User: What surface does this 69-residue minibinder cover on its target, a Roadblock/LC7 domain-containing protein from Actinomycetes?

Target sequence: MREAVLAELRKLRGEVVGVTDAAVASVDGMLVAADTDEVRPDVLAALAAAALGLGRSTGEEVGMGELREVVTRCQRGHIVVYAVRKKGLLVVLGDEGLDIGNLHLQSRPAVERLGDILAAG

Starting binder: MSPEKFEDSKQILRALGRIVQVSDDPELRRDAADLAEVYLRAVVESDDDDDDDDYEVLGEMVVEIVRAV

Structure prediction before any mutation:
Amino acid sequence: MREAVLAELRKLRGEVVGVTDAAVASVDGMLVAADTDEVRPDVLAALAAAALGLGRSTGEEVGMGELREVVTRCQRGHIVVYAVRKKGLLVVLGDEGLDIGNLHLQSRPAVERLGDILAAG
Amino acid sequence: MSPEKFEDSKQILRALGRIVQVSDDPELRRDAADLAEVYLRAVVESDDDDDDDDYEVLGEMVVEIVRAV
Repeated sequence: MREAVLAELRKLRGEVVGVTDAAVASVDGMLVAADTDEVRPDVLAALAAAALGLGRSTGEEVGMGELREVVTRCQRGHIVVYAVRKKGLLVVLGDEGLDIGNLHLQSRPAVERLGDILAAG
Repeated sequence: MSPEKFEDSKQILRALGRIVQVSDDPELRRDAADLAEVYLRAVVESDDDDDDDDYEVLGEMVVEIVRAV
């Protein structure tokens, strides 16, 4: 399982211009696998899980349906957290050159495959 | 509270507690614990179901997060 997840992360990082780091974790913040350079992946996983949970609860509270993703736009880049089924997440870091629309397009099949991998494990 | 909301609340508190467990940054650890307390207050104030057992579980989770700081 962990090796299949890591292969998906490497594939995504190679396919999407601007992606610098990626990780998969549980919604409780437990890291599954990471392809990261200068970030602490266990801290990233925990922060991503908190952001996803709060985003999901906010959307539910205001009646906007299921959360798609949480996007954090920073001065020097982007942080995007996708739900992977009910219990997982994919967090992607990108630099200023990342095209968020392209990321969403390319991430959709990756999220589906990750969901299948996590369900099998 | 509804079983779904209770599970969602536990998941959020577990993630905030995980931040405290893995971070070396004292400010981040404190901010995560403070957020856990704020979140619990919001849950208690917004929920019409007055289920003391659920709130006791969530409260104990927040106490453990704060204690770990």

Advisor: It covers a largely nonpolar helical face of the target, running from Asp42 to Glu60 by way of Ala46, Leu47, Ala49, Ala50, Gly53 and Leu54, and a neighboring loop from Val27 to Met30. The binder's first helix makes most of the contacts, with help from its second. All structures and binding effects here are computational predictions, not experimental measurements. Each mutant carries a single substitution in the binder and is compared with the incumbent, the best design so far.

User: How would Glu45→Ala change the binder's engagement with the target?

Advisor: Predicted engagement is about unchanged, so the starting design remains the incumbent. This position on the binder's second helix makes no lasting contact with the target as either glutamate or alanine, so there is probably little to gain or lose.

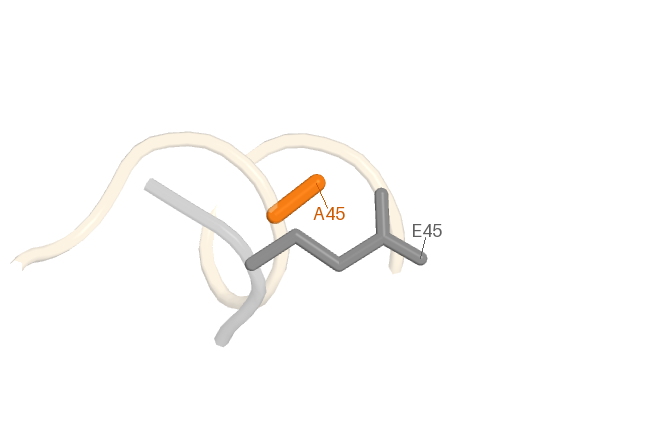
Glu45→Ala, with no target residue near enough to draw; close-ups show the old side chain in gray, the new one in orange and target residues in blue. Here and below, any dashes link polar atoms that lie close in one sampled model; a bond that most other predictions lack is treated as absent in the text.

User: Would Ile12→Phe likely compromise the binder's hold?

Advisor: Yes, the predicted hold weakens. Ile12, on the first helix, rests against the target's Gly53, and with phenylalanine the binder has no reliable placement. Glycine lets a neighboring helix come very close, which may leave too little room for an aromatic ring.

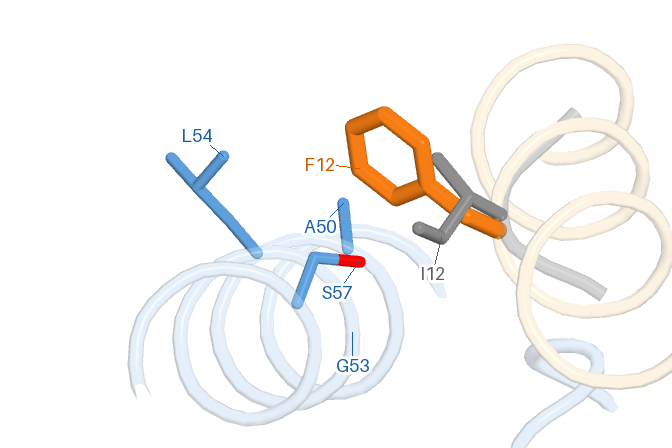
Ile12→Phe beside the target's Ala50, Gly53, Leu54 and Ser57.

User: Suppose Ala15→Trp were present. Would this become a poorer binder?

Advisor: Yes, it is predicted to be poorer. Ala15 sits midway along the first helix, against the target's Ala49 and Ala50. The mutant cannot be positioned with confidence, plausibly because tryptophan is far too large for a spot where methyl groups meet.

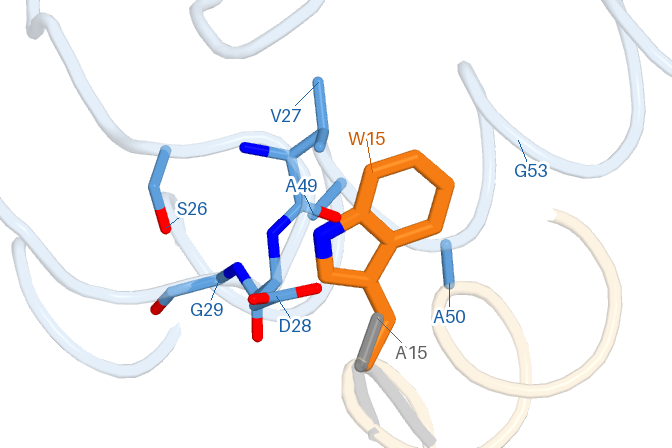
Ala15→Trp laid onto the earlier design's pose, among the target's Val27, Asp28, Ala49 and Ala50.

User: How does the Glu4→Lys mutant fare against the incumbent?

Advisor: About equally in the predictions, and it is not kept. Glu4, near the start of the first helix, lies close to the like-charged Glu60 of the target. Lysine touches Glu60 and forms a salt bridge with it. That looks favorable, but solvent may screen a charge pair at the rim enough to make it worth little.

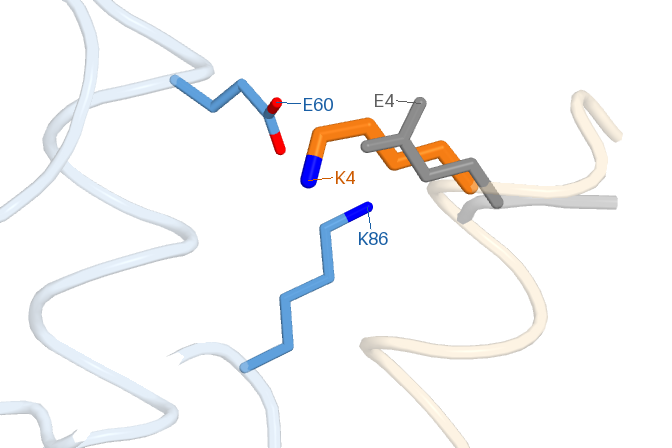
Glu4→Lys near the target's Glu60 and Lys86.

User: Would Ile12→Thr be expected to raise or lower binding?

Advisor: Raise it, most likely, and this mutant becomes the incumbent. Threonine keeps isoleucine's contact with the target's Gly53. Elsewhere, the binder's Leu16 now reaches the target's Ala50, and its Tyr39 gains a hydrogen bond to the target's Ser57. Taken with the phenylalanine result, this suggests that a smaller side chain here lets the binder settle closer.

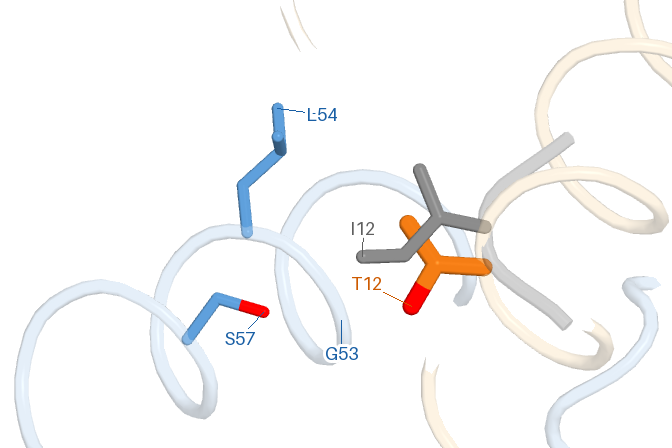
Ile12→Thr facing the target's Gly53, Leu54 and Ser57.

User: Is Ile65→Thr a gain-of-affinity substitution?

Advisor: No, predicted affinity is about the same, and the incumbent stays. Neither side chain at this third-helix position has a persistent target contact. A salt bridge appears elsewhere, between the binder's Asp8 and the target's Lys86, with no evident benefit.

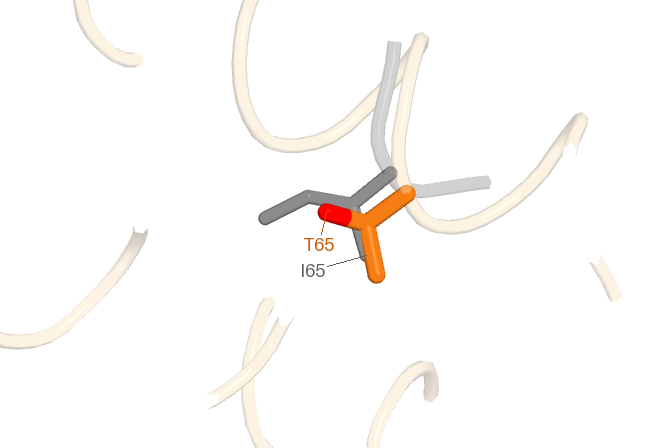
Ile65→Thr, with no target residue close enough to show.

User: What would Ala15→Arg do to engagement?

Advisor: It sharply weakens predicted engagement. In the incumbent, Ala15 nestles against the target's Asp28, Ala49 and Ala50, whereas the arginine mutant has no dependable pose. Pairing with Asp28 might seem attractive, but as with tryptophan, the space appears too tight for a long side chain.

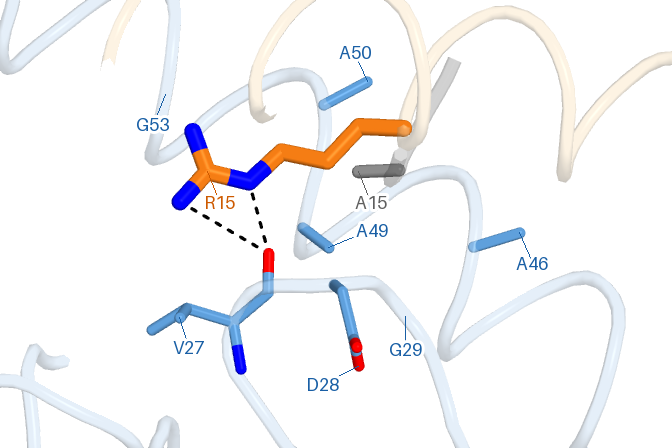
Ala15→Arg near the target's Asp28, Ala46, Ala49 and Ala50.

User: Is Arg18→Asn likely to compromise the hold?

Advisor: Yes, severely, according to the predictions. Arg18 extends from the first helix across the target's Gly29, Met30 and Ala46, spanning loop and helix. With asparagine, the binder's placement becomes uncertain. Arginine's long chain offers a packing surface that the short amide probably cannot replace.

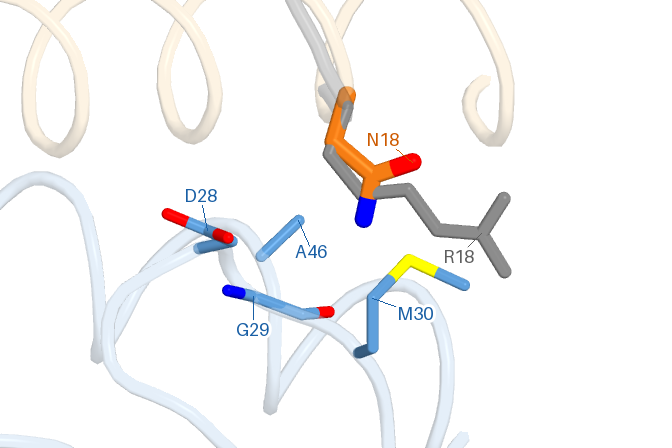
Arg18→Asn beside the target's Asp28, Gly29, Met30 and Ala46.

User: With Leu28→Asn, would the binder be poorer?

Advisor: Yes, it is modelled as poorer. The binder's Leu28, on the second helix, only grazes the target's Val43 and Leu47, and asparagine loses even that. The binder's Arg18 also leaves the target's Gly29, although its Glu4 gains a salt bridge to Lys86. The leucine may help both by covering a nonpolar patch and by supporting the binder's own fold.

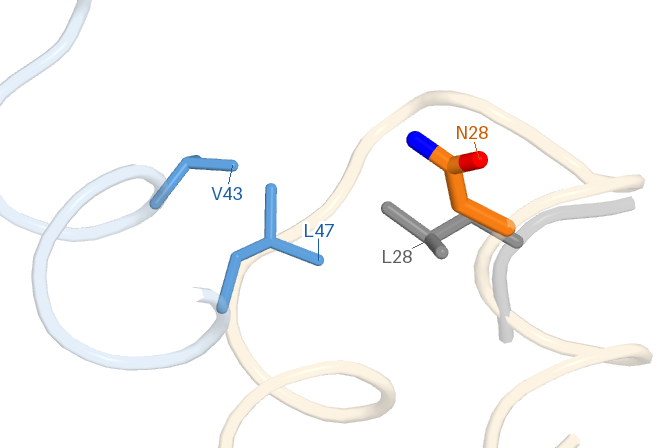
Leu28→Asn near the target's Val43 and Leu47.

User: How does Leu16→Met compare with the incumbent?

Advisor: It fares better in the predictions and takes over as incumbent, carrying Thr12 with it. Leucine at this first-helix position touches the target's Ala50, while methionine lies against Leu54 instead. The binder's Leu35 also meets Leu54, and its Glu4 pairs with the target's Lys86. Flexible, unbranched methionine probably allows a snugger nonpolar cluster around Leu54.

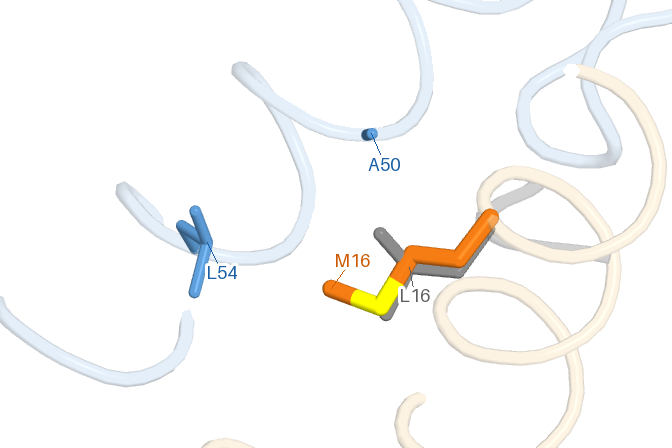
Leu16→Met beside the target's Ala50 and Leu54.

User: Should Glu4→Asp raise or lower binding?

Advisor: Neither; predicted binding stays about level, and Glu4 is retained. The shorter aspartate loses the salt bridge to the target's Lys86 and finds no steady partner. Since lysine also makes little difference here, charge pairs at this position seem dispensable.

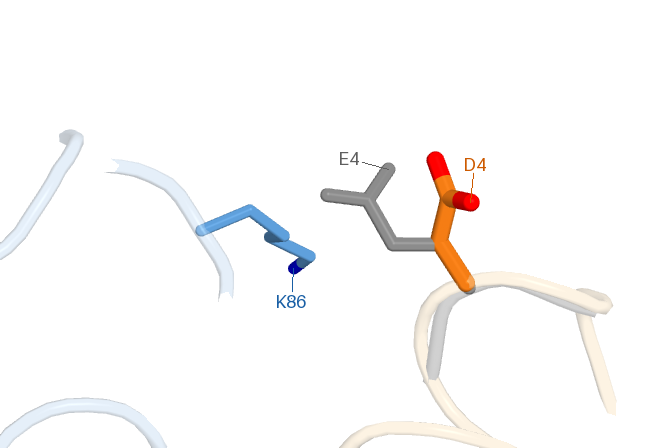
Glu4→Asp near the target's Lys86.

User: Does Tyr39→Arg gain affinity?

Advisor: No, predicted affinity falls steeply. Tyr39, on the second helix, leans on the target's Leu54 and hydrogen-bonds to Ser57. The arginine mutant yields no trustworthy pose. Arginine can donate hydrogen bonds too, but it is probably a poor replacement for an aromatic ring against leucine.

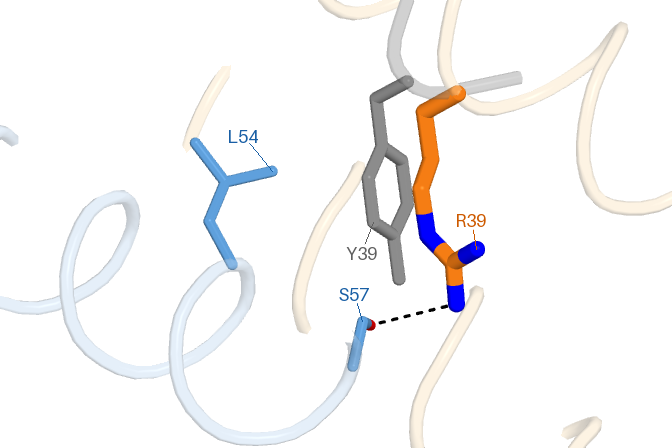
Tyr39→Arg beside the target's Leu54 and Ser57.

User: How would Ile19→Met alter engagement?

Advisor: Computed engagement is much weaker. Both side chains reach from the first helix to the target's Ala46 and Leu47, so the contacts do not explain the drop. One possibility is that isoleucine's compact, branched shape fills this spot better.

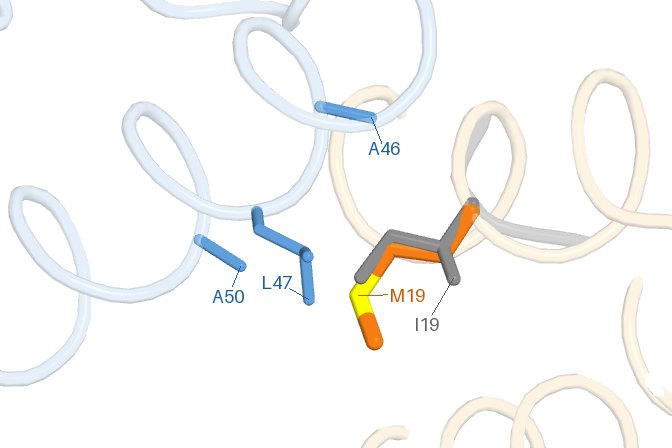
Ile19→Met against the target's Ala46, Leu47 and Ala50.

User: Would Leu35→Val put the hold at risk?

Advisor: Yes, the hold is predicted to loosen. Leu35, on the second helix, sits against the target's Leu54, which valine only brushes. Valine is still nonpolar, but it is a carbon shorter and seems to lack the reach.

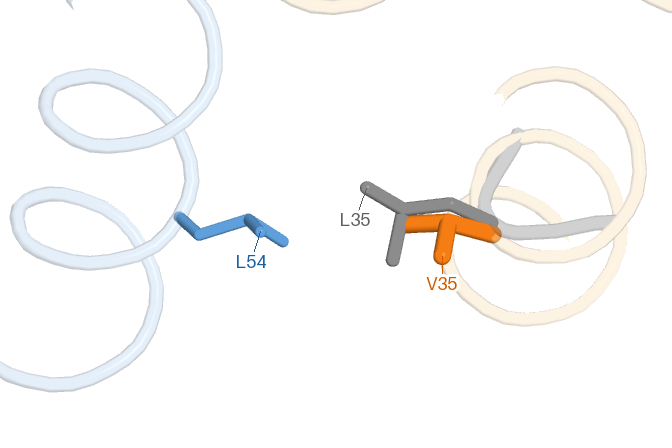
Leu35→Val opposite the target's Leu54.

User: Suppose the binder carried Ala15→Glu. Would it bind more poorly?

Advisor: Yes, far more poorly, by prediction. Alanine's fit against the target's Ala49 and Ala50 gives way to an uncertain pose. Glutamate would bring a negative charge near the target's Asp28, but aromatic and positive replacements also do badly, so size is the likelier common cause.

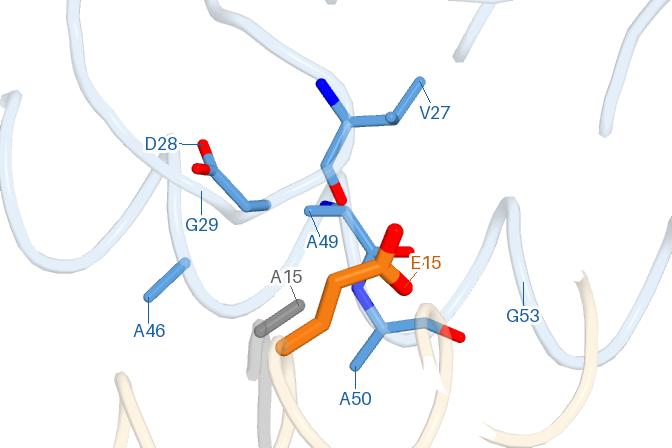
Ala15→Glu near the target's Asp28, Ala49 and Ala50.

User: How does the Leu35→Phe mutant fare?

Advisor: Far worse than the incumbent in the predictions. Despite being larger, phenylalanine loses leucine's contact with the target's Leu54 and makes no other that lasts. The rigid ring may not fit between the surrounding helices, which suggests that shape matters here as well as reach.

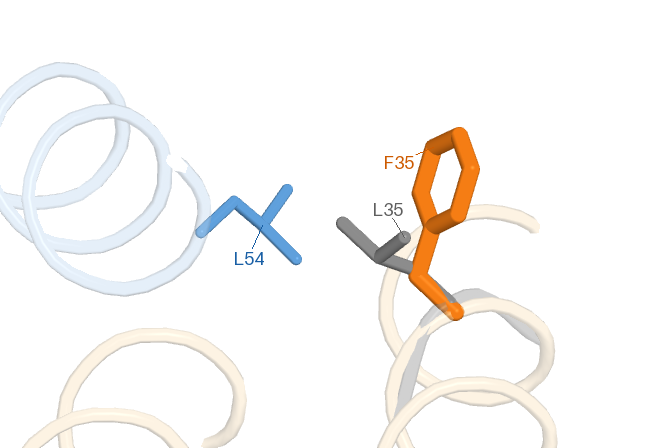
Leu35→Phe near the target's Leu54.

User: Would you expect Gln11→Asn to raise or lower binding?

Advisor: Raise it, and by a large predicted margin, so this becomes the incumbent, with Thr12 and Met16 retained. Gln11, on the first helix, touches the target's Val27; asparagine touches both Val27 and Asp28. The binder's Ala15 now also rests on Asp28 and forms a backbone-to-backbone hydrogen bond with it, while the binder's Arg14 loses its salt bridge to that residue. The shorter amide probably lets the helix draw closer to the loop, a fit that appears to outweigh the lost charge pair.

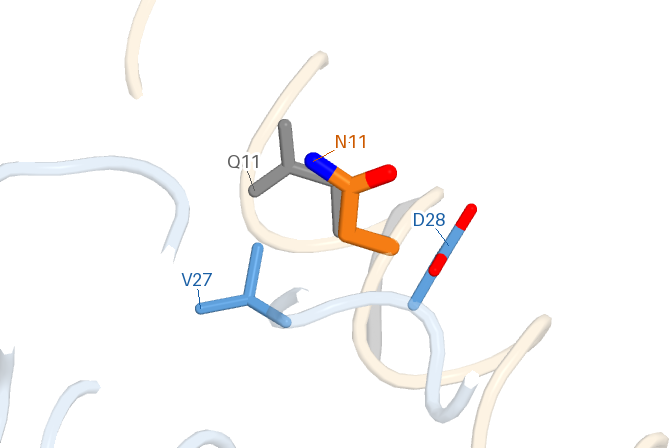
Gln11→Asn beside the target's Val27 and Asp28.

User: Is Val22→His a substitution that improves affinity?

Advisor: No, it reduces predicted affinity. Val22, at the end of the first helix, contacts the target's Asp42 and Val43, and histidine keeps only Asp42. The binder's Arg18 leaves the target's Ala46, gaining a salt bridge to Asp28 and a hydrogen bond to that residue's backbone. These polar gains apparently do not repay the lost nonpolar packing.

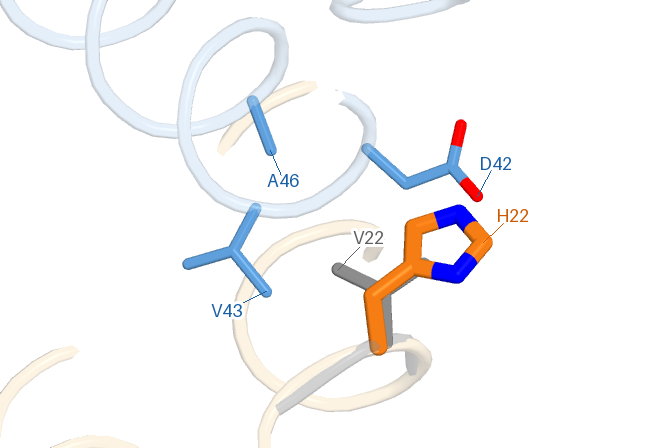
Val22→His near the target's Asp42, Val43 and Ala46.

User: How would Leu35→Gly affect engagement?

Advisor: It weakens predicted engagement. Glycine has no side chain to reach the target's Leu54, so that contact disappears, and it may also make the second helix less stable. Leucine remains the best fit of those tried here.

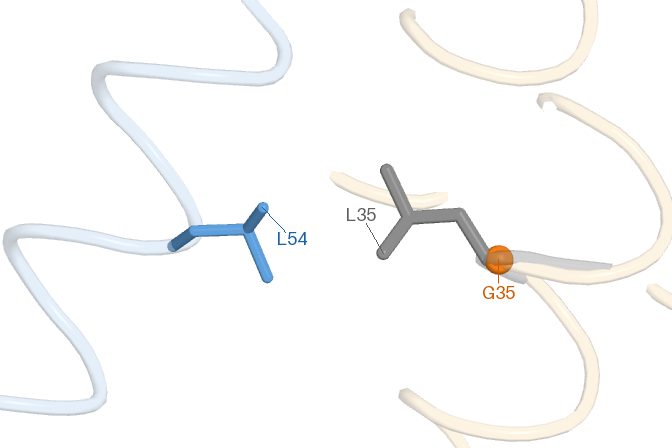
Leu35→Gly opposite the target's Leu54.

User: Which design comes out best overall, and what does this target want from a binder?

Advisor: The best carries Gln11→Asn + Ile12→Thr + Leu16→Met. It is predicted to bind far better than the starting design, with a confidently modelled interface.

Final binder: MSPEKFEDSKNTLRAMGRIVQVSDDPELRRDAADLAEVYLRAVVESDDDDDDDDYEVLGEMVVEIVRAV

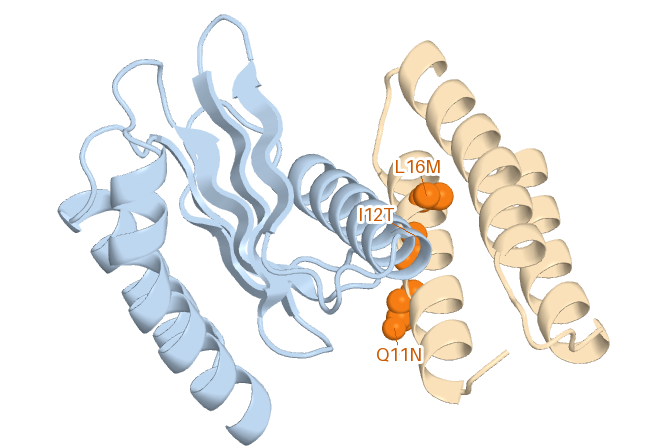
The final complex, with the target in pale blue, the binder in pale orange and side chains that differ from the start as orange spheres.

The predictions favor a first helix that lies close to the target, with compact side chains along the tightest stretch: Asn11 against the target's Val27 and Asp28, Thr12 over Gly53, and Ala15 against Asp28, Ala49 and Ala50. Farther along, they favor the binder's long Arg18 across the target's Gly29, Met30 and Ala46, branched Ile19 on Ala46 and Leu47, and Val22 on Asp42 and Val43. The target's Leu54 is best covered by the binder's Met16, Leu35 and Tyr39, with the tyrosine also hydrogen-bonding to Ser57.

They disfavor bulk at binder positions 12 and 15, shortening Arg18, replacing Ile19 with methionine or Tyr39 with arginine, polar residues at 22 and 28, and smaller or aromatic replacements for Leu35. The substitutions at 4, 45 and 65 matter little. Overall, close shape matching appears to count for more on this surface than added salt bridges.